Client: The site on RecX from Selenomonadaceae is mostly helical, with small hydrophobic side chains and a tyrosine set among arginines and aspartates. How does a binder cover the greasy parts while satisfying the polar groups beside them? I have a 75-residue minibinder to start from.

Target: MSDAHDTGVKRSRKSADKTALMTAVDYLARQAHSEQKLREKLTRKGFPEEEIEAAITRLIERHYLDDTDLCTQQFMYLYNESRYSVRQICAKLMQRGFDHNLVWSVVPEDTYERETAAAERVLAMKFKPTDNYQKMMANLYQKGFSVDVSHAAVRNFTEDAED

Starting binder: MSREELIASYQRAMRELLEEAPIFPSEAIFIRFARRLARAVEALGGDASEFKRRVRERLAALPPSPGRQRRLDRL

Predicted starting complex, target first:
Amino acid sequence: MSDAHDTGVKRSRKSADKTALMTAVDYLARQAHSEQKLREKLTRKGFPEEEIEAAITRLIERHYLDDTDLCTQQFMYLYNESRYSVRQICAKLMQRGFDHNLVWSVVPEDTYERETAAAERVLAMKFKPTDNYQKMMANLYQKGFSVDVSHAAVRNFTEDAED
Amino acid sequence: MSREELIASYQRAMRELLEEAPIFPSEAIFIRFARRLARAVEALGGDASEFKRRVRERLAALPPSPGRQRRLDRL
């Protein structure tokens, strides 16, 4: 750290006289964060762990931070608006800092119909119905679709061509 | 948590926001968090009108700032 860090030389309003709580509020005002991502940002700013955890606790109590709500909203967006498999969606949410158990808890009990439709959309973008069955299966596997969903999607995709 | 318990939890957060406003880095951010709490209570069927009134009164006592009325209109 530069020797001139105190008194007037390189101060910024973000680093001077701010608590972890105030800094966290600034982050949350700019975009939504998981608890884990917010904790990581506050750690990088150099706040003590004790102060960080107190800030996180306070933000949860005040409803400024709510991993369950945020994870559910982000899951439902991807689930409704993308063709990612559920496995891919969950991996993306864990990369955003949500706890593994939480991520899987927001997944609907029965995803078969949605997953089959998403897999069919993936096939329609990459294949012709007359293409090799095993290549279609391998592609869906790499994209995280289950074997049962993949078989149904490939069968549906190729049967439409036979009509 | 029951719907009534959740509303009460949000109402405590509203009171705390009015009491601890210095943690917000700007007036715009204060209003944004106030709006979020009000919307959450309203979505649960609760009443946020007194809270909104207190937010407006608090800011009316402060020097004018750019964009205040636009932000308060969305409260």

Consultant: The structures and binding changes here all come from computational prediction, and none is measured in a lab. Each candidate is compared with its parent, the best design so far.

Client: Say we engineer Y10N+E20D into the binder's first helix. Gain, loss, or no real change?

Consultant: A large predicted gain, so this becomes the parent. Y10 rests against target H63, whereas N10 only grazes target Q73. D20 keeps the salt bridge to target R62 and adds packing and a hydrogen bond with target Y64. The binder shifts, bringing its L6 against target D69 and T72. The shorter side chains may let it seat better, though this pair cannot divide the credit.

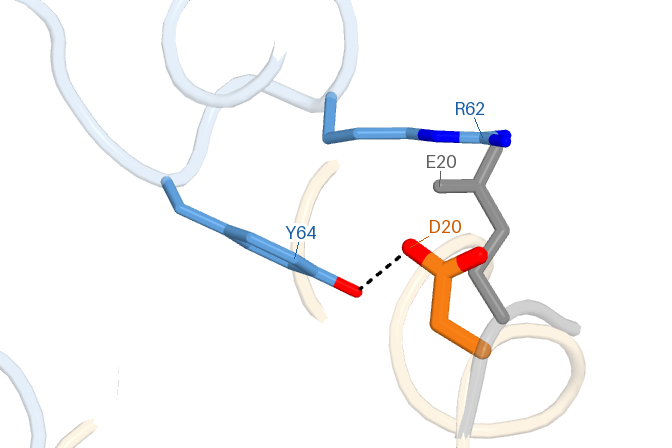
E20D near target R62 and Y64, with the old binder laid onto the new pose; the old side chain is gray, the new one orange and target residues blue. These views use one predicted model apiece and draw its polar contacts as dashes; the text follows the consensus of the predictions, so the two can differ.

Client: Would I29E, in the second helix, make a stronger or a weaker binder?

Consultant: Much weaker, the prediction suggests. I29 lies against target D26, and with glutamate the binder has no reliable placement. Putting one carboxylate beside another probably causes repulsion.

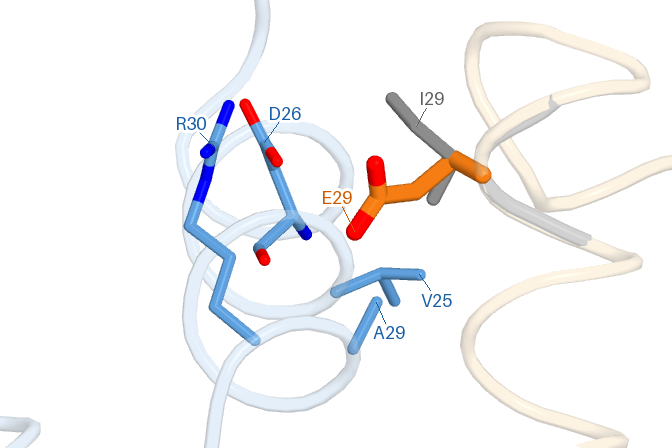
I29E laid onto the parent's pose, near target V25, D26, A29 and R30.

Client: Is R3H+F24Q tolerated without loss of affinity?

Consultant: No, predicted affinity falls sharply. R3 only brushes target M76, while F24, in the binder's loop, covers target V25. The candidate has no trustworthy bound arrangement. Losing that hydrophobic cover is the likelier cause, but the mutations are not separated.

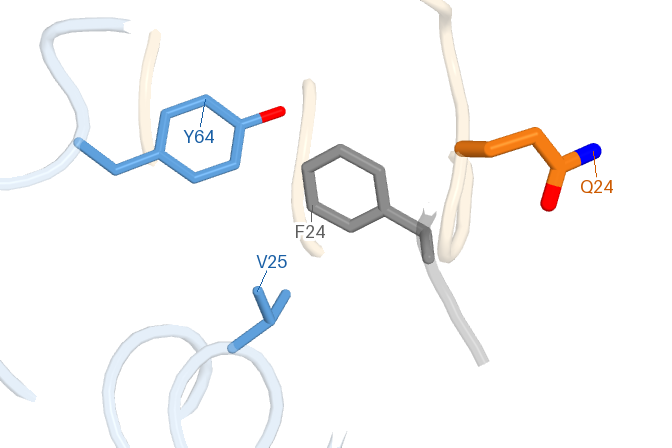
F24Q near target V25 and Y64.

Client: Does D20L impair binding?

Consultant: Yes, modelled binding is severely impaired. Leucine can form neither aspartate's salt bridge to target R62 nor its hydrogen bond to target Y64, and no dependable pose emerges. The two side chains have similar shapes, which points to the carboxylate as the useful feature.

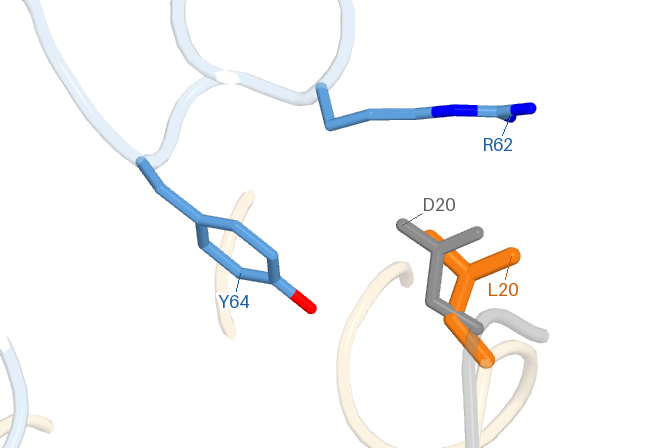
D20L near target R62 and Y64.

Client: In which direction does I29F shift affinity?

Consultant: Steeply downward, by prediction. The parent's I29 meets target D26, but the phenylalanine version cannot be placed with confidence. No charge is added this time, so the ring may simply be too bulky.

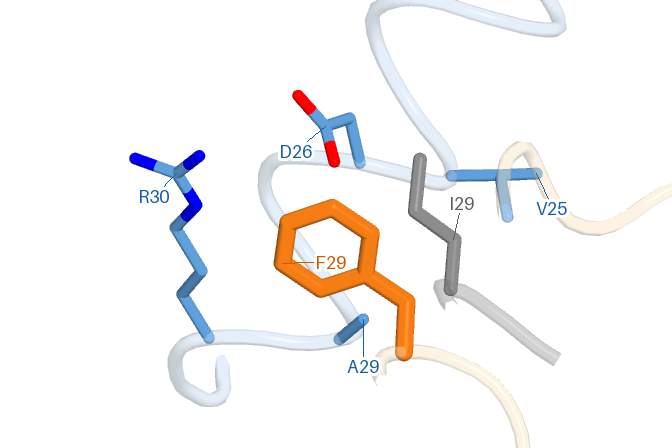
I29F near target V25, D26, A29 and R30.

Client: Is D20E+I23V likely to strengthen binding?

Consultant: No, it is predicted to weaken it greatly. E20 forms salt bridges with target R58 and R62 but loses the hydrogen bond to target Y64. V23 touches target L21, where I23 covers target V25 and Y64. Both mutations withdraw from the tyrosine, and an extra salt bridge apparently does not compensate.

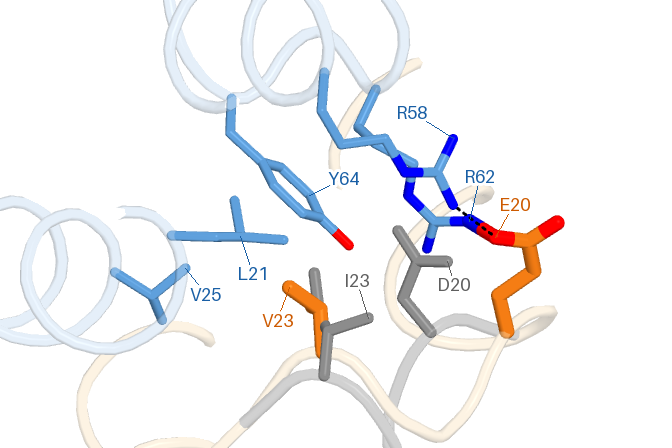
D20E+I23V near target L21, V25, R58, R62 and Y64.

Client: Suppose we introduce M1I+R32Q. Gain, loss, or no real change?

Consultant: No real change in computed binding, so the parent stays. I1 touches target T72 as methionine does. Q32 keeps the contact with target A29, giving up both R32's packing against target R30 and the closeness of their positive charges. Those effects may cancel.

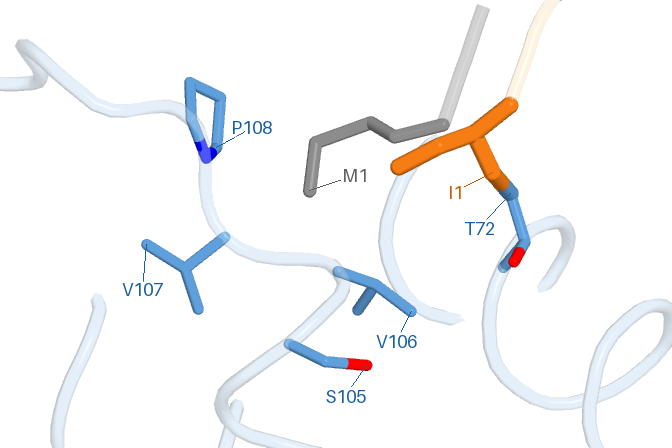
M1I near target T72, S105, V106, V107 and P108.

Client: Would A40T be a stronger or a weaker candidate?

Consultant: Stronger, by prediction, and it becomes the parent. A40, in the second helix, has no steady target contact, and T40 just reaches target Q73. Elsewhere, binder N10 gains a hydrogen bond to target D69, and binder M1 meets target T68. The benefit may be indirect, since threonine's own contact explains little.

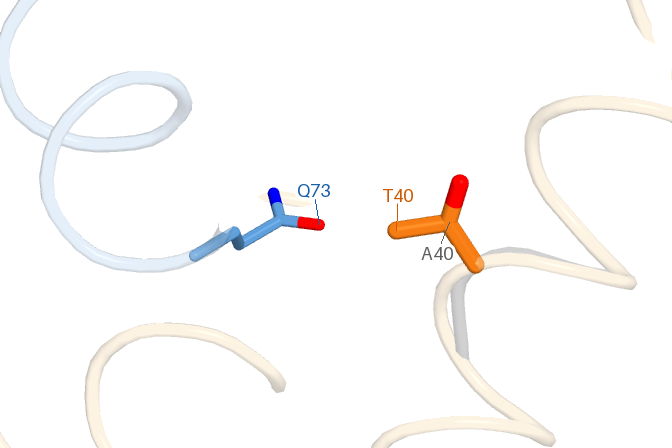
A40T near target Q73.

Client: Can the binder take L17Y+I29R without losing affinity?

Consultant: No, it loses predicted affinity. Y17 retains L17's backbone hydrogen bond to target Y64. R29 adds a salt bridge to its packing against target D26, but sits near the like charge of target R30. Binder E16 also loses its hold on target Y64. Either mutation could be responsible.

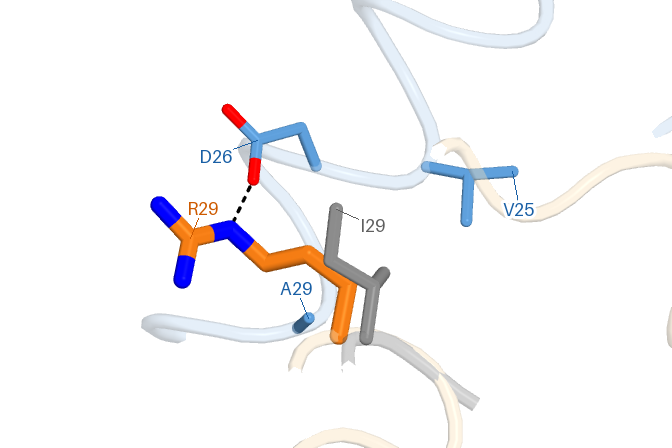
I29R near target V25, D26 and A29.

Client: Does the reversion N10Y impair binding?

Consultant: Yes, heavily, in the prediction. The hydrogen bond to target D69 disappears and tyrosine returns to target H63. The binder shifts, pulling its L6 off target D69 and T72. This isolates position 10: the small amide seems to permit a seating that the large ring does not.

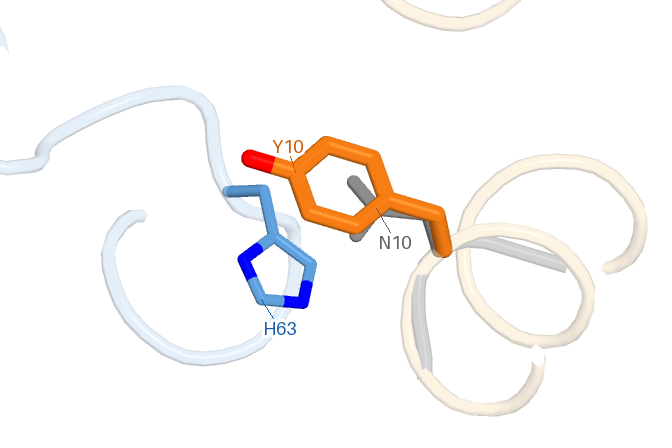
N10Y near target H63, with the old binder laid onto the new pose.

Client: Which way does R32I move affinity?

Consultant: Downward, with a large drop expected. R32 lies across target A29 and R30, while I32 finds no lasting partner, and the pose shifts. Since glutamine is tolerated alongside M1I, this position probably needs reach or polarity more than a positive charge.

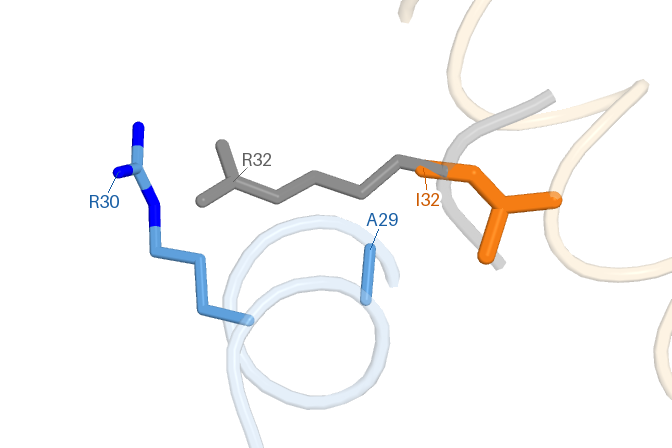
R32I near target A29 and R30.

Client: Is L6F likely to tighten binding?

Consultant: No, modelled binding is far weaker. L6 nestles among target D69, T72, Q73 and M76. Phenylalanine keeps only D69 and T72, and binder N10 loses its hydrogen bond. A rigid ring seems to fit this surface less well than leucine's branched tip.

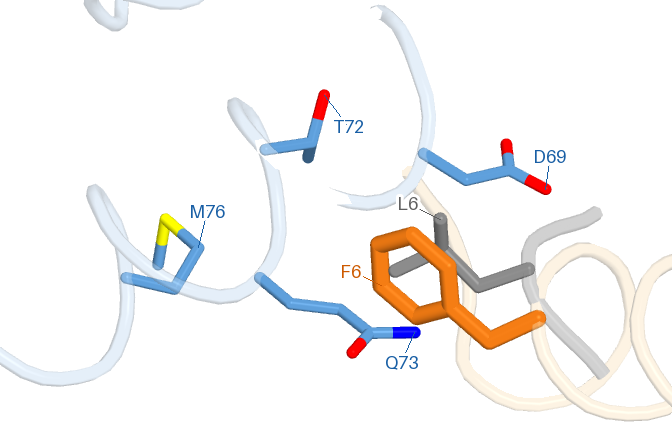
L6F near target D69, T72, Q73 and M76.

Client: Say we make I29R alone. Gain, loss, or no real change?

Consultant: A predicted loss. Arginine keeps isoleucine's contact with target D26 and again makes the salt bridge, but now approaches target K18. Nearby positive charges may offset the pairing. Taken with the glutamate and phenylalanine results, this suggests that a compact aliphatic side chain suits the position.

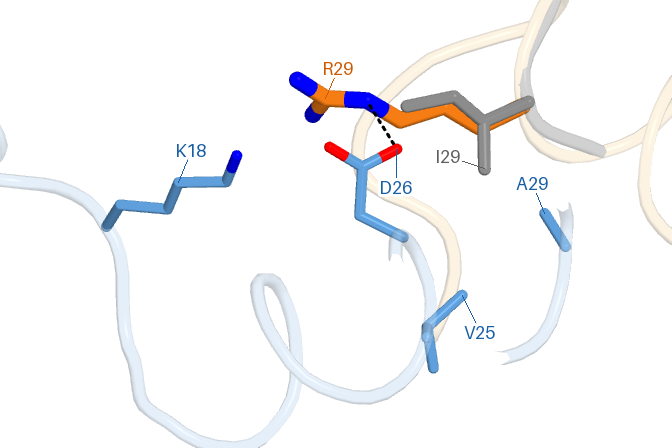
I29R near target K18, V25, D26 and A29.

Client: Would R12P+R36K bind more strongly or more weakly?

Consultant: Far more weakly, as modelled. R12 leans on target H63, while R36 hydrogen-bonds to the backbone of target L28 and lies against target Q31 and A32. Neither replacement holds a steady contact. Proline may disrupt the first helix, and lysine lacks arginine's broad hydrogen-bonding head, but their shares of the loss are unknown.

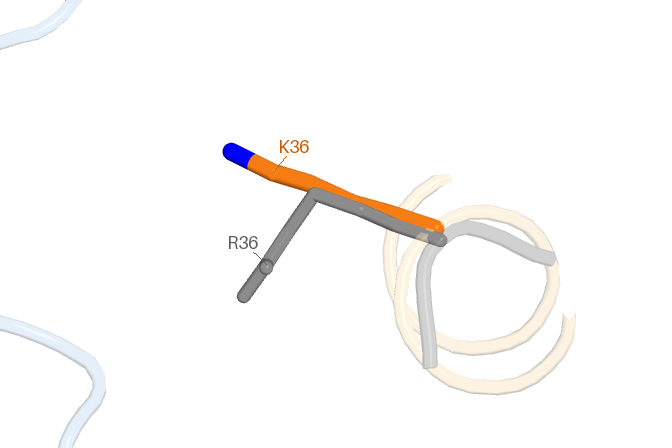
R36K, with the old binder laid onto the new pose and no target residue near enough to draw.

Client: Is F24V tolerated?

Consultant: No, much of the predicted affinity is lost. Phenylalanine sits firmly against target V25, which valine scarcely reaches. Binder P25 gains a contact there, while binder A13 leaves target H63. Hydrophobicity alone seems insufficient without the ring's size, which also fits the earlier candidate containing F24Q.

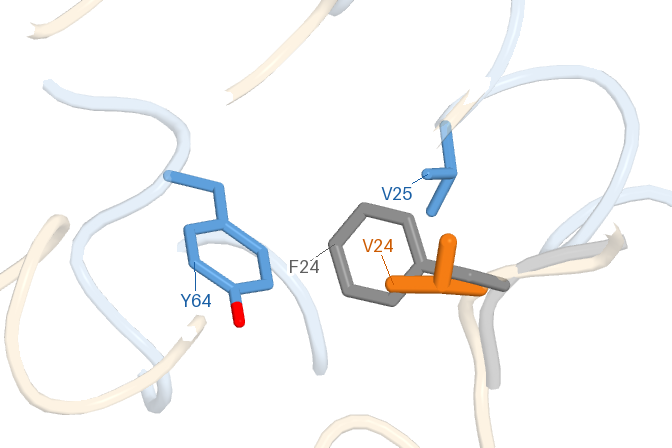
F24V near target V25 and Y64.

Client: Does A13I+I23V impair binding?

Consultant: Yes, computed binding suffers badly. A13 fits against target H63 and Y64, but I13 keeps only Y64. V23 loses I23's contacts with target L21 and V25. Crowding at 13 or lost reach at 23 could explain it. Both candidates containing I23V fare poorly, though neither isolates it.

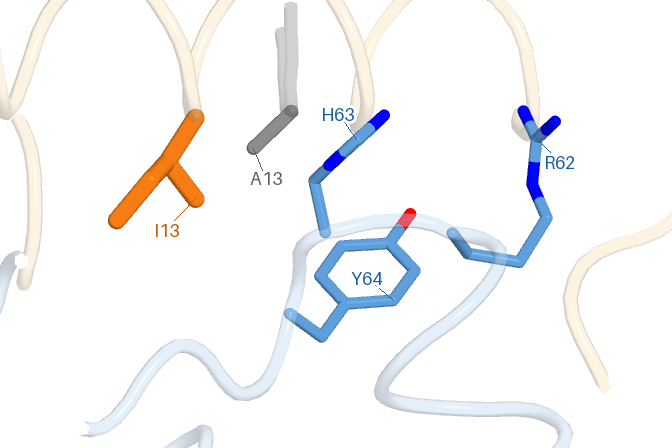
A13I near target R62, H63 and Y64.

Client: In which direction does F33V shift affinity?

Consultant: Sharply downward, by prediction. F33 spans target L28, A29 and Y64 from the second helix, and with valine no convincing complex forms. The smaller side chain probably leaves a gap in the hydrophobic center of the interface.

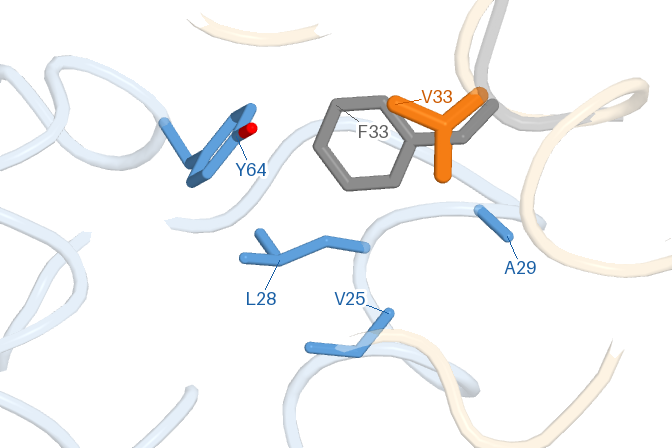
F33V near target V25, L28, A29 and Y64.

Client: Is E16N likely to strengthen binding?

Consultant: Yes, predicted binding improves, and the mutation is kept. N16 replaces E16's salt bridge to target R62 with hydrogen bonds to that residue, including its backbone, and retains the contacts with target Y64. Binder E19 now forms a salt bridge with target R62. Unlike a carboxylate, an amide can donate a hydrogen bond, so it may secure the backbone while a neighbor pairs with the charge.

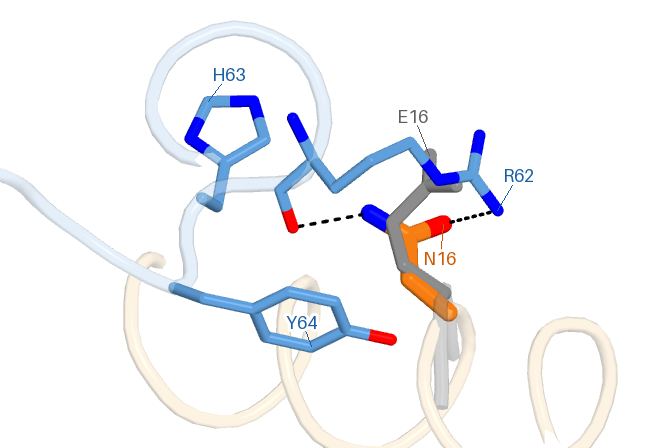
E16N near target R62, H63 and Y64.

Client: Which design is best overall?

Consultant: The one carrying Y10N+E16N+E20D+A40T. It is predicted to bind far better than the start, with a confidently modelled interface.

Final binder: MSREELIASNQRAMRNLLEDAPIFPSEAIFIRFARRLARTVEALGGDASEFKRRVRERLAALPPSPGRQRRLDRL

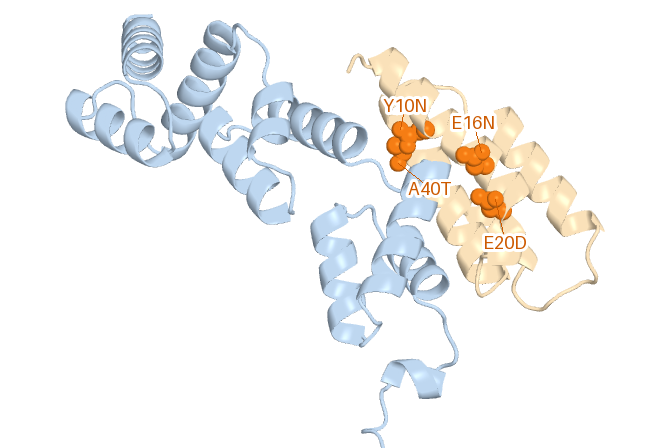
The final complex, with the target pale blue, the binder pale orange and the side chains that differ from the start as orange spheres.

Client: What does this target want from a binder?

Consultant: Along the binder's first helix, the predictions favor short polar side chains that make specific hydrogen bonds: N10 to target D69, N16 to target R62, and D20 linking target R62 and Y64. They also favor leucine at 6, against the target helix bearing T72 and M76.

The hydrophobic patch around target V25, L28, A29 and Y64 appears to need the rings of binder F24 and F33. At its edge, the binder does best with isoleucine at 29 and a long polar side chain at 32. Threonine at 40 helps, perhaps indirectly. Keeping binder R12, A13, I23 and R36 looks prudent, although that evidence comes only from paired mutations.

The predictions argue against rings at binder positions 6, 10 and 29, against shrinking 24 or 33, and against aliphatic replacements at 20 or 32. Neither charge suits position 29. On this mixed surface, an added salt bridge seems a poor bargain if it costs a contact with target Y64 or brings like charges together.